# Antibody side chains against the toxin RelE

The antibody Fv studied here covers one face of a helix on RelE, the glycine-containing turn at that helix's end, and a surrounding rim that includes the N-terminus and several charged side chains. The target is an addiction module toxin from Burkholderiales.

Target sequence: MAEPVYVVEGFRRWMRRQVLRDIDLCRAVAEMAGGLIDADLGSGLLKKRVARSGAGKSGGYRVLVANRRGGAWFFIDGFAKSSRANVSEKQLRLRRMAAMRLTAMTGGERQSALLEGELKEVDCDAKTEVRSN

Starting design: VH: EVQLQESGPSLVKPSQTLSLTCSVTGDSVTSGWWSWIRKFPGNKLEYMGYIDLNGNTDYHPSLKSRISITRDTSKNQYYLQLNSVTTEDTATYYCASRGKLVWGAGTTVTVSS VL: DIVLTQSPATLSVTPGDSVSLSCRASQSVSFGLHWYQQKSHESPRLLIKYADQLDSGIPSRFSGSGSGTDFTLSINSVETEDFGMYFCQQAYIYPSTFGGGTKLEIK

Predicted complex (target, then binder):
């Protein structure tokens, strides 16, 4: 069964100011599920580069994603390549804690998080439609 | 450019352990996910398992009781060990980079008395 | 396990024809579908990765499309070197699985 893909609200707000689309997240998940990640930061926290589309392709994005094998995918943070690339040790520890909590959620807990707006689901399973860019 | 090359015996007797080596060049065995895949007579392919960049493994459920995938970071190699083989394990064995989708040339292993 | 069903099993064509090969997954694999060519006595050659990305060095007459459950490999104007086996692989849901293949042969 295909695993759900979520974005946390803070990631979704950041993403709205970028040229990054839901289809780009779906492609990144397919790559990571296939074993193409830039770093495993521990506790289920992964780092992945996402190419920037359109004019001005230099830079691209880096995203922090929580996942454990066989589980759902959670986009937690995103950065443009031109911004500060390094996350402080304190910030990294907080992101690992978030990854542990998110990946340990039950189905009921995820439903509550969706209803409360903490999470939004990304539809990567549209099998009969061609997605617009 | 990453390249992979399988090595090991071409003939193994039933009930013995099949041991194969994959030599990796052009990339570090610690920087990716590394797989073993086999092709049976009749062209059926089976994904056997992989070792990830942290050394953790995941195996096909049908093989879990008798398969082991390990690595040696100093030699930049990873290994397949398949215990208690039968004639049904006769196949061409490939090592492969899971994420980069690069395959070795393959090595044919026959299991027979 | 995800079942990948390739059709047709055999496709007989004349060089210059355009063809489409189908791979259908038993449940969604998103974009995690790859296409390979394998000729006799050779290792698999990656053609299309992640549904629709042409691999480096592969002729542009090859293309891929689809997502989710339905995927197509297209070859525009088949050349004599294109005859052989084609198979798909999903690597989205563990364990990774392969299709049974389509044999492309000269008519």

All structures here are computer models, and each effect on binding is predicted from them, not measured.

Binder residues carry H: for the heavy chain or L: for the light chain, and are numbered sequentially along each chain, not by an antibody scheme. Residues without a prefix belong to RelE. Each swap is made on the running best, initially the starting design, and compared with it.

## Design 1: L:D52->S

Is L:D52->S, in CDR-L2, harmful or helpful?

Prediction: Very harmful, apparently. The aspartate forms a salt bridge with R27 on the target helix. Serine is shorter and uncharged, and with it the antibody cannot be placed reliably on RelE. Losing the charge pair is the likely cause, though there are no trustworthy new contacts to inspect. L:D52 stays.

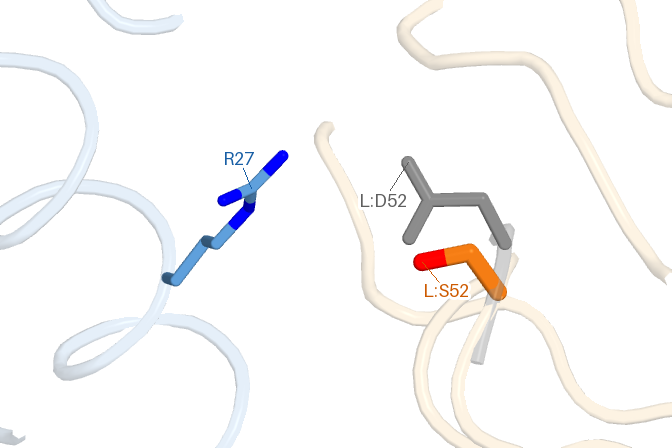
L:D52->S beside target R27, with the old side chain in gray, the new one in orange and the target's residues in blue. The close-ups each come from a single predicted structure, whose polar contacts are dashed; the text counts only contacts that most of the models share.

## Design 2: H:L53->F

Does H:L53->F, in CDR-H2, make this antibody a better binder?

Prediction: No, it is about the same. Leucine rests against I37, just past the turn. Phenylalanine keeps that contact and also reaches D40, while L:Y50 picks up L36. The larger hydrophobic group seems to fit, but the added contacts bring no evident benefit, so leucine is retained.

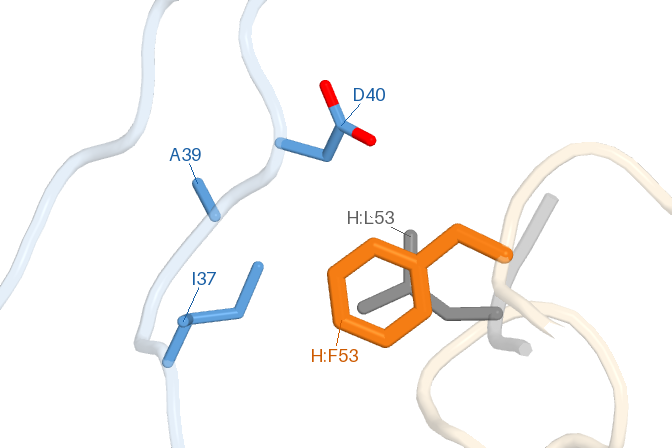
H:L53->F with target I37, A39 and D40.

## Design 3: L:Y50->D

Does L:Y50->D, in CDR-L2, impair binding to RelE?

Prediction: Yes, modelled binding is severely impaired. The tyrosine lies against A30 and E31 on the helix, whereas the aspartate variant yields no dependable binding arrangement. The swap removes a broad ring and would put a negative charge near E31, and either change could account for the damage. It is dropped.

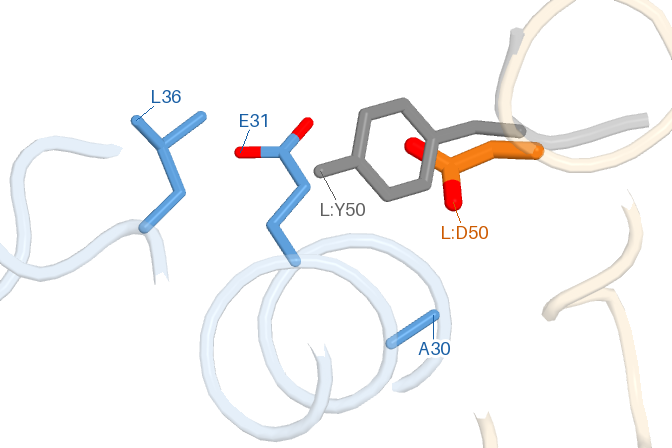
L:Y50->D laid onto the earlier design's pose, with target A30, E31 and L36.

## Design 4: H:W33->F

Does H:W33->F, in CDR-H1, hurt or help?

Prediction: Neither, apparently. Tryptophan sits against G35 in the turn, and phenylalanine touches both G35 and I37. Nearby, H:D52 loses its salt bridge to R69 as H:D58 comes into contact with that arginine. One aromatic ring appears to serve about as well as the other, and the running best is unchanged.

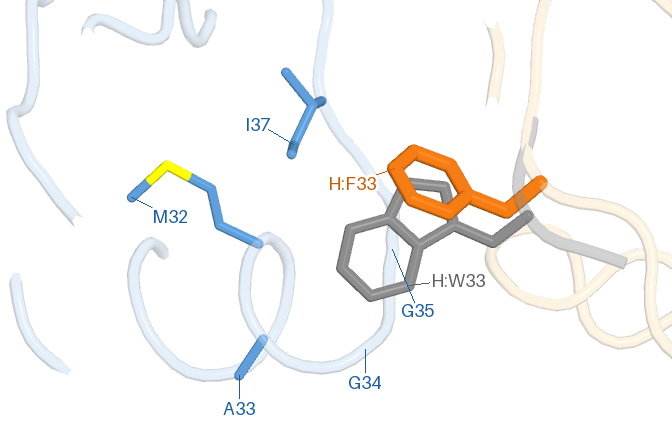
H:W33->F with target M32, A33, G34, G35 and I37.

## Design 5: H:R98->I

Does H:R98->I, in CDR-H3, make a better binder?

Prediction: No, a far worse one. Arginine hydrogen-bonds to the backbone of A33 and leans on G34, where the helix ends. With isoleucine, no convincing complex emerges. Helix ends expose carbonyl oxygens that suit a long, positively charged donor, and a short, branched hydrocarbon probably leaves them without a partner. Arginine stays.

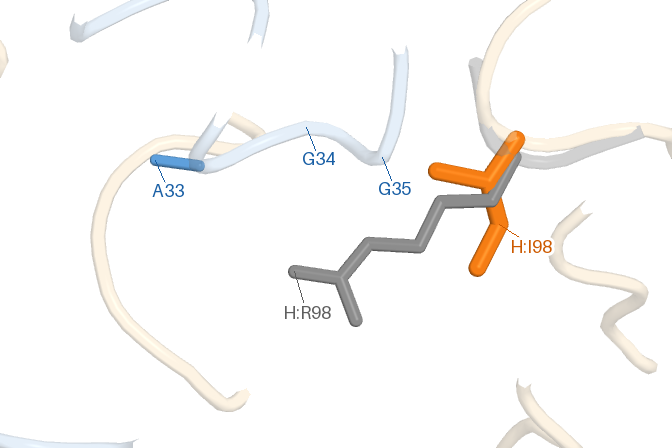
H:R98->I with target A33, G34 and G35.

## Design 6: H:L53->I

Does H:L53->I weaken binding to the target?

Prediction: No; computed binding is left essentially intact. The side chain trades its contact with I37 for one with D40, and H:Y50 loses its contact with R69. Since leucine, phenylalanine and isoleucine fare alike, the exact hydrophobic shape here seems to matter little. The swap is not carried forward.

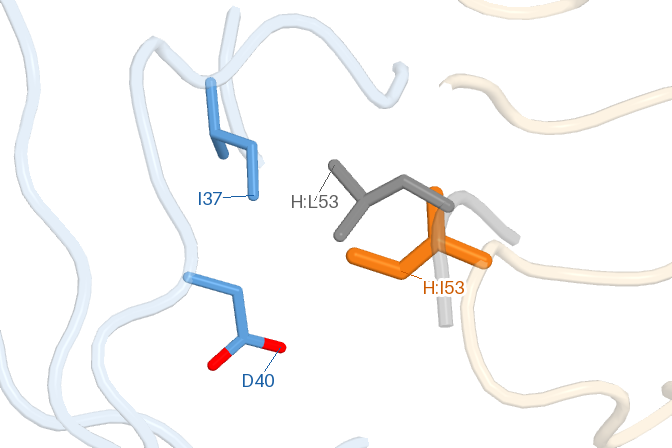
H:L53->I with target I37 and D40.

## Design 7: L:A91->T

Is L:A91->T, in CDR-L3, harmful or helpful?

Prediction: Helpful, apparently. Alanine only grazes A33 and G34, and the same is true of threonine. Elsewhere, H:Y50 loses its contact with R69, so the contacts do not explain the gain. Threonine's branched side chain might steady the loop beside the helix end, but that is conjecture. This design becomes the running best.

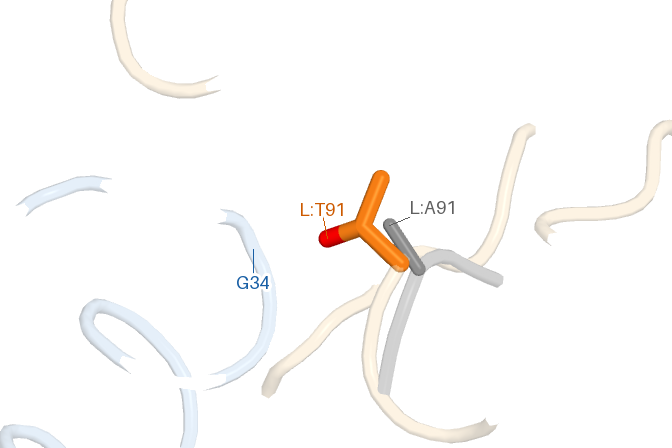
L:A91->T beside target G34.

## Design 8: L:Y50->F

Does L:Y50->F improve the binder?

Prediction: No, it makes little difference. Phenylalanine preserves the contacts with A30 and E31 and adds L36. The tyrosine hydroxyl therefore looks dispensable. Set beside the aspartate in design 3, this suggests that an uncharged ring is what suits this patch of helix. The running best keeps tyrosine.

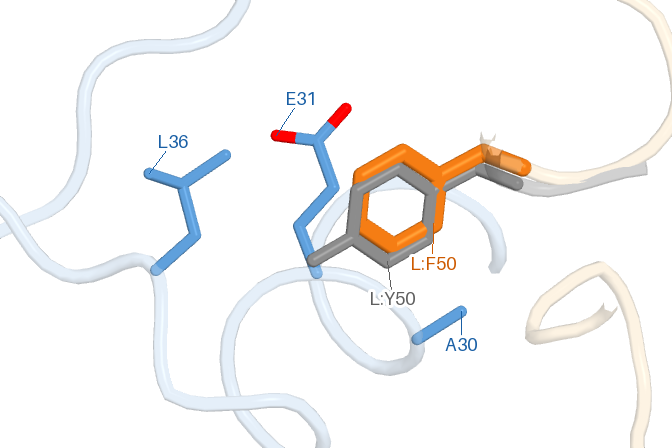
L:Y50->F with target A30, E31 and L36.

## Design 9: L:I93->F

Does L:I93->F, in CDR-L3, impair binding?

Prediction: No; binding is expected to hold about steady. In the running best, isoleucine touches A2 at the target's N-terminus. Phenylalanine spreads across M1, A2 and E3, while L:Y92 gives up its own contact with A2. That trade may cancel out, or covering a potentially mobile chain end may be worth little. Isoleucine stays.

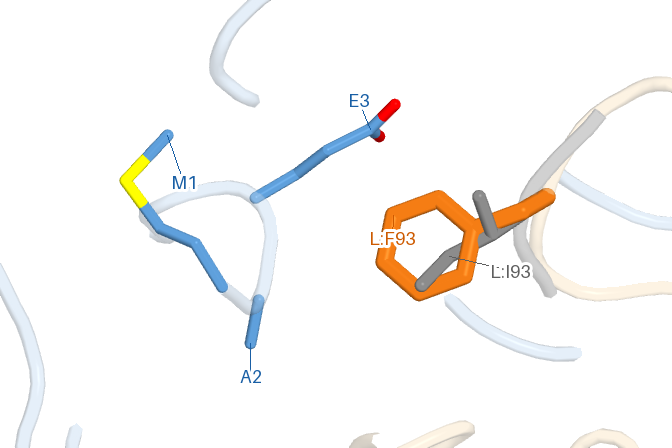
L:I93->F with target M1, A2 and E3.

## Design 10: H:W33->Q

Does H:W33->Q hurt or help?

Prediction: It helps, apparently. Where tryptophan simply rests on G35, glutamine forms a hydrogen bond to that residue's backbone. Glycine has no side chain and leaves its peptide groups accessible, so a flexible amide plausibly matches this turn better than a bulky ring. The swap joins L:A91->T in the running best.

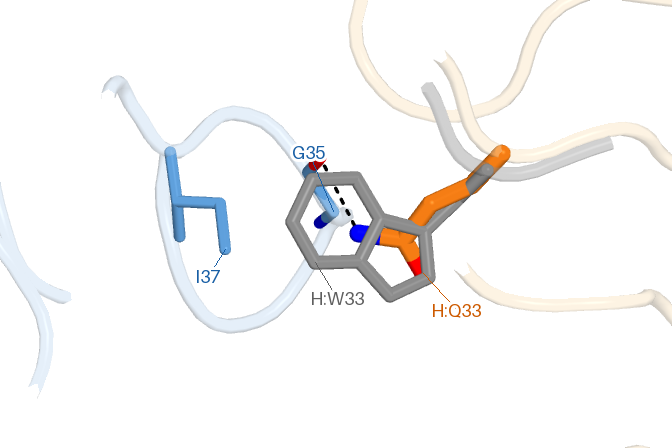
H:W33->Q with target G35 and I37.

## Design 11: H:R98->H

Does H:R98->H make this antibody a better binder?

Prediction: No, a worse one. Arginine bonds to the A33 backbone and here lies along both G34 and G35. Histidine touches G34 and bonds to its backbone instead. H:Q33 still meets G35 but loses its hydrogen bond, and a backbone-to-backbone bond between L:T91 and G34, present in the running best, also disappears. L:S28 gains contact with D125.

Histidine can hydrogen-bond, unlike isoleucine, but it is shorter than arginine and mostly neutral, which may explain why it supports the network around the turn poorly. Arginine is retained.

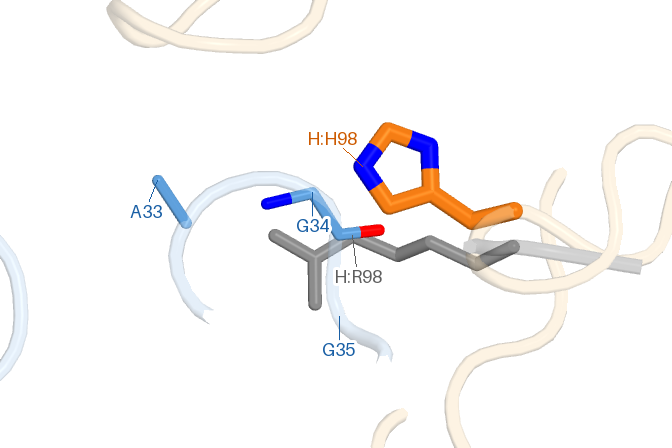
H:R98->H with target A33, G34 and G35.

## Design 12: L:Y92->W

Does L:Y92->W, in CDR-L3, impair binding to RelE?

Prediction: Yes, modelled binding suffers. Tyrosine covers a hydrophobic patch formed by A2, V29, A30 and A33. Tryptophan keeps all of this, reaches C124 and hydrogen-bonds to D125. However, the backbones of H:G99 and L:T91 both lose their hydrogen bonds to G34. The larger ring may nudge these loops away from the helix end, costing more than its new contacts return. The swap is dropped.

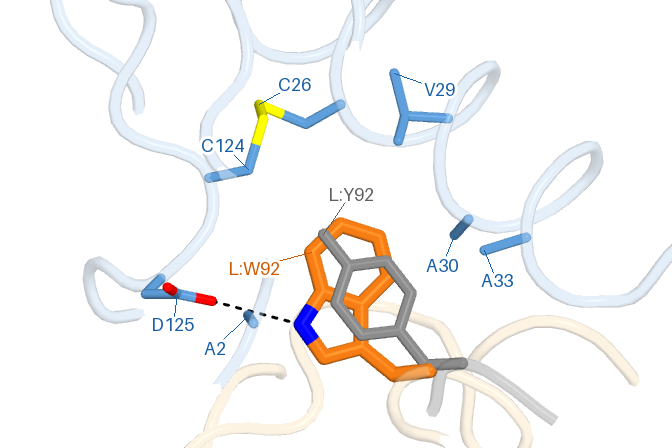
L:Y92->W with target A2, C26, V29, A30, A33, C124 and D125.

## Design 13: L:D52->V

Is L:D52->V harmful or helpful?

Prediction: Harmful, apparently. The salt bridge to R27 is gone, valine finds no lasting partner on the target, and the L:T91 backbone bond to G34 is lost too. Polar serine and nonpolar valine both fall short of aspartate, which points to the negative charge as the useful feature. L:D52 stays.

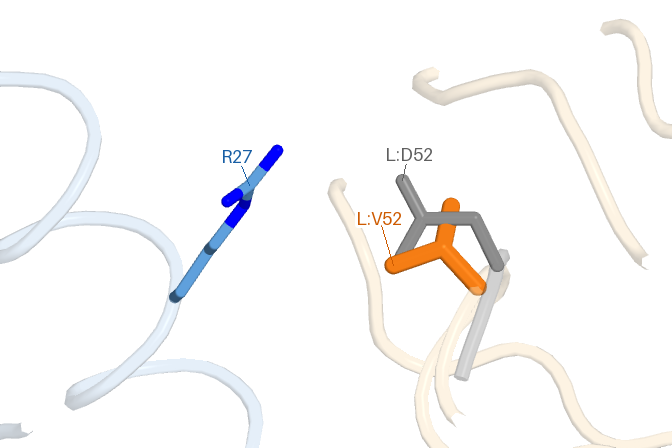
L:D52->V beside target R27.

## Design 14: H:D58->Q

Does H:D58->Q, in CDR-H2, make a better binder?

Prediction: No, it is much the same. In the running best, this aspartate lies against R69 and forms a salt bridge with it. Glutamine keeps the contact without the charge pairing. H:D52 also pairs with R69, which may make this bridge more expendable than the one to R27. The running best is unchanged.

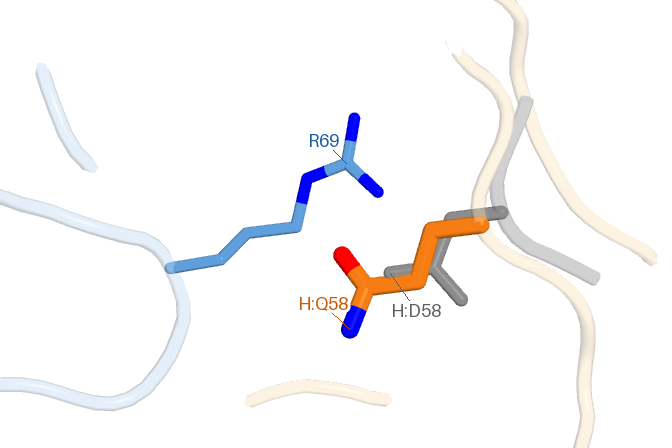
H:D58->Q beside target R69.

## Design 15: L:Y92->M

Does L:Y92->M weaken binding to the target?

Prediction: No; computed binding is roughly preserved. Methionine retains A2 and A30 but lets go of V29 and A33, while L:I93 gains M1. A flexible hydrophobic chain seems an adequate substitute for the ring. The L:T91 bond to G34 is lost here as well, so its loss alone need not worsen a design. Tyrosine is kept.

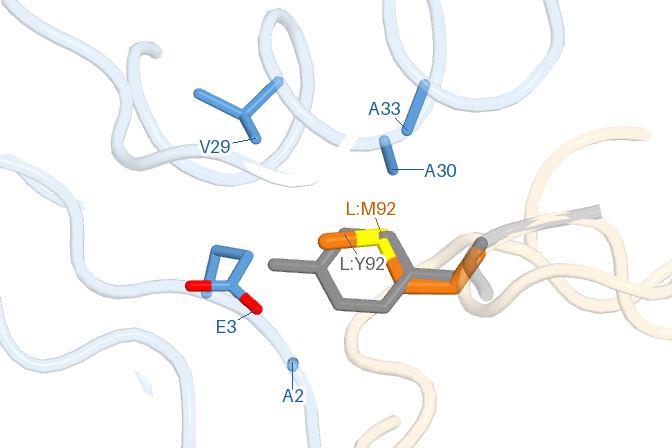
L:Y92->M with target A2, E3, V29, A30 and A33.

## Design 16: H:Q33->F

Does H:Q33->F hurt or help?

Prediction: It hurts, apparently. Phenylalanine touches G35 but cannot reproduce glutamine's hydrogen bond. H:R98 also loses contact with G35 and L:T91 loses its bond to G34, although H:L53 gains D40. Together with designs 4 and 10, this suggests that the turn prefers a polar partner to either aromatic ring. Glutamine stays.

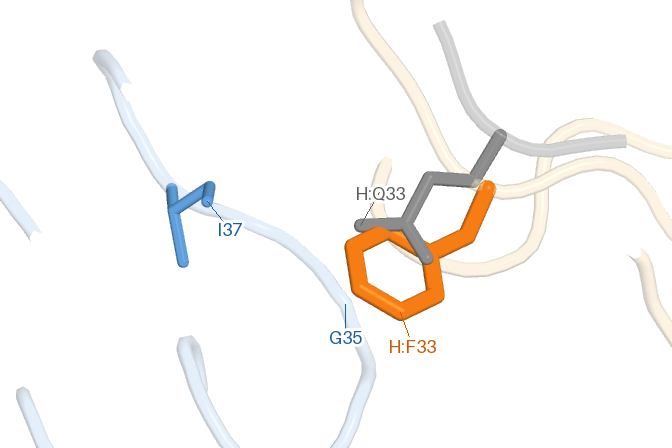
H:Q33->F with target G35 and I37.

## The final design

The overall best is design 10, which carries L:A91->T/H:W33->Q. It is predicted to bind far better than the starting design, and its interface is modelled with confidence.

Final sequence: VH: EVQLQESGPSLVKPSQTLSLTCSVTGDSVTSGQWSWIRKFPGNKLEYMGYIDLNGNTDYHPSLKSRISITRDTSKNQYYLQLNSVTTEDTATYYCASRGKLVWGAGTTVTVSS VL: DIVLTQSPATLSVTPGDSVSLSCRASQSVSFGLHWYQQKSHESPRLLIKYADQLDSGIPSRFSGSGSGTDFTLSINSVETEDFGMYFCQQTYIYPSTFGGGTKLEIK

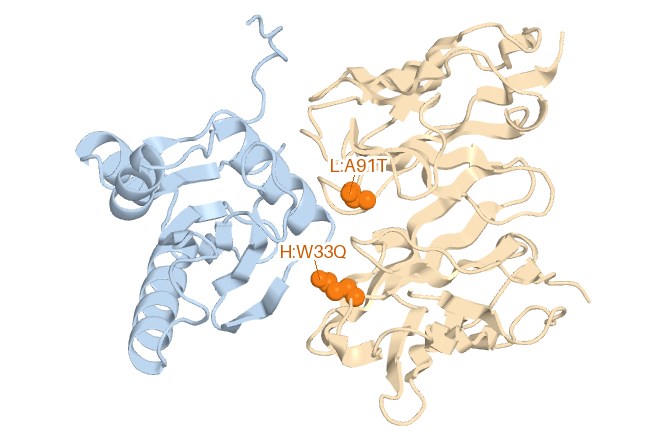
The final complex, with RelE in pale blue, the antibody in pale orange and the side chains changed by L:A91->T/H:W33->Q as orange spheres.

## What RelE wants from a binder

The predictions favor hydrogen-bonding partners for the backbone of A33, G34 and G35. That means a long, charged donor at H:R98 and an amide at H:Q33, with the backbones of H:G99 and L:T91 meeting G34. Threonine is preferred to alanine at L:91, for reasons the contacts leave open.

Along the helix, they favor a negative charge at L:52 opposite R27, an uncharged ring at L:50 over A30 and E31, and tyrosine or methionine at L:92. The rim is more forgiving: the swaps tried at H:53, H:58 and L:93 change little. H:D52, H:N54, L:Q27, L:S28 and L:F31 also contact the target, but their importance is untested.

The predicted liabilities are removing the charge that faces R27, putting aspartate beside E31, replacing H:R98 with a shorter side chain, returning to an aromatic ring at H:33 and enlarging L:92 to tryptophan. In these models, extra contacts at the rim count for less than a good fit around the end of the helix.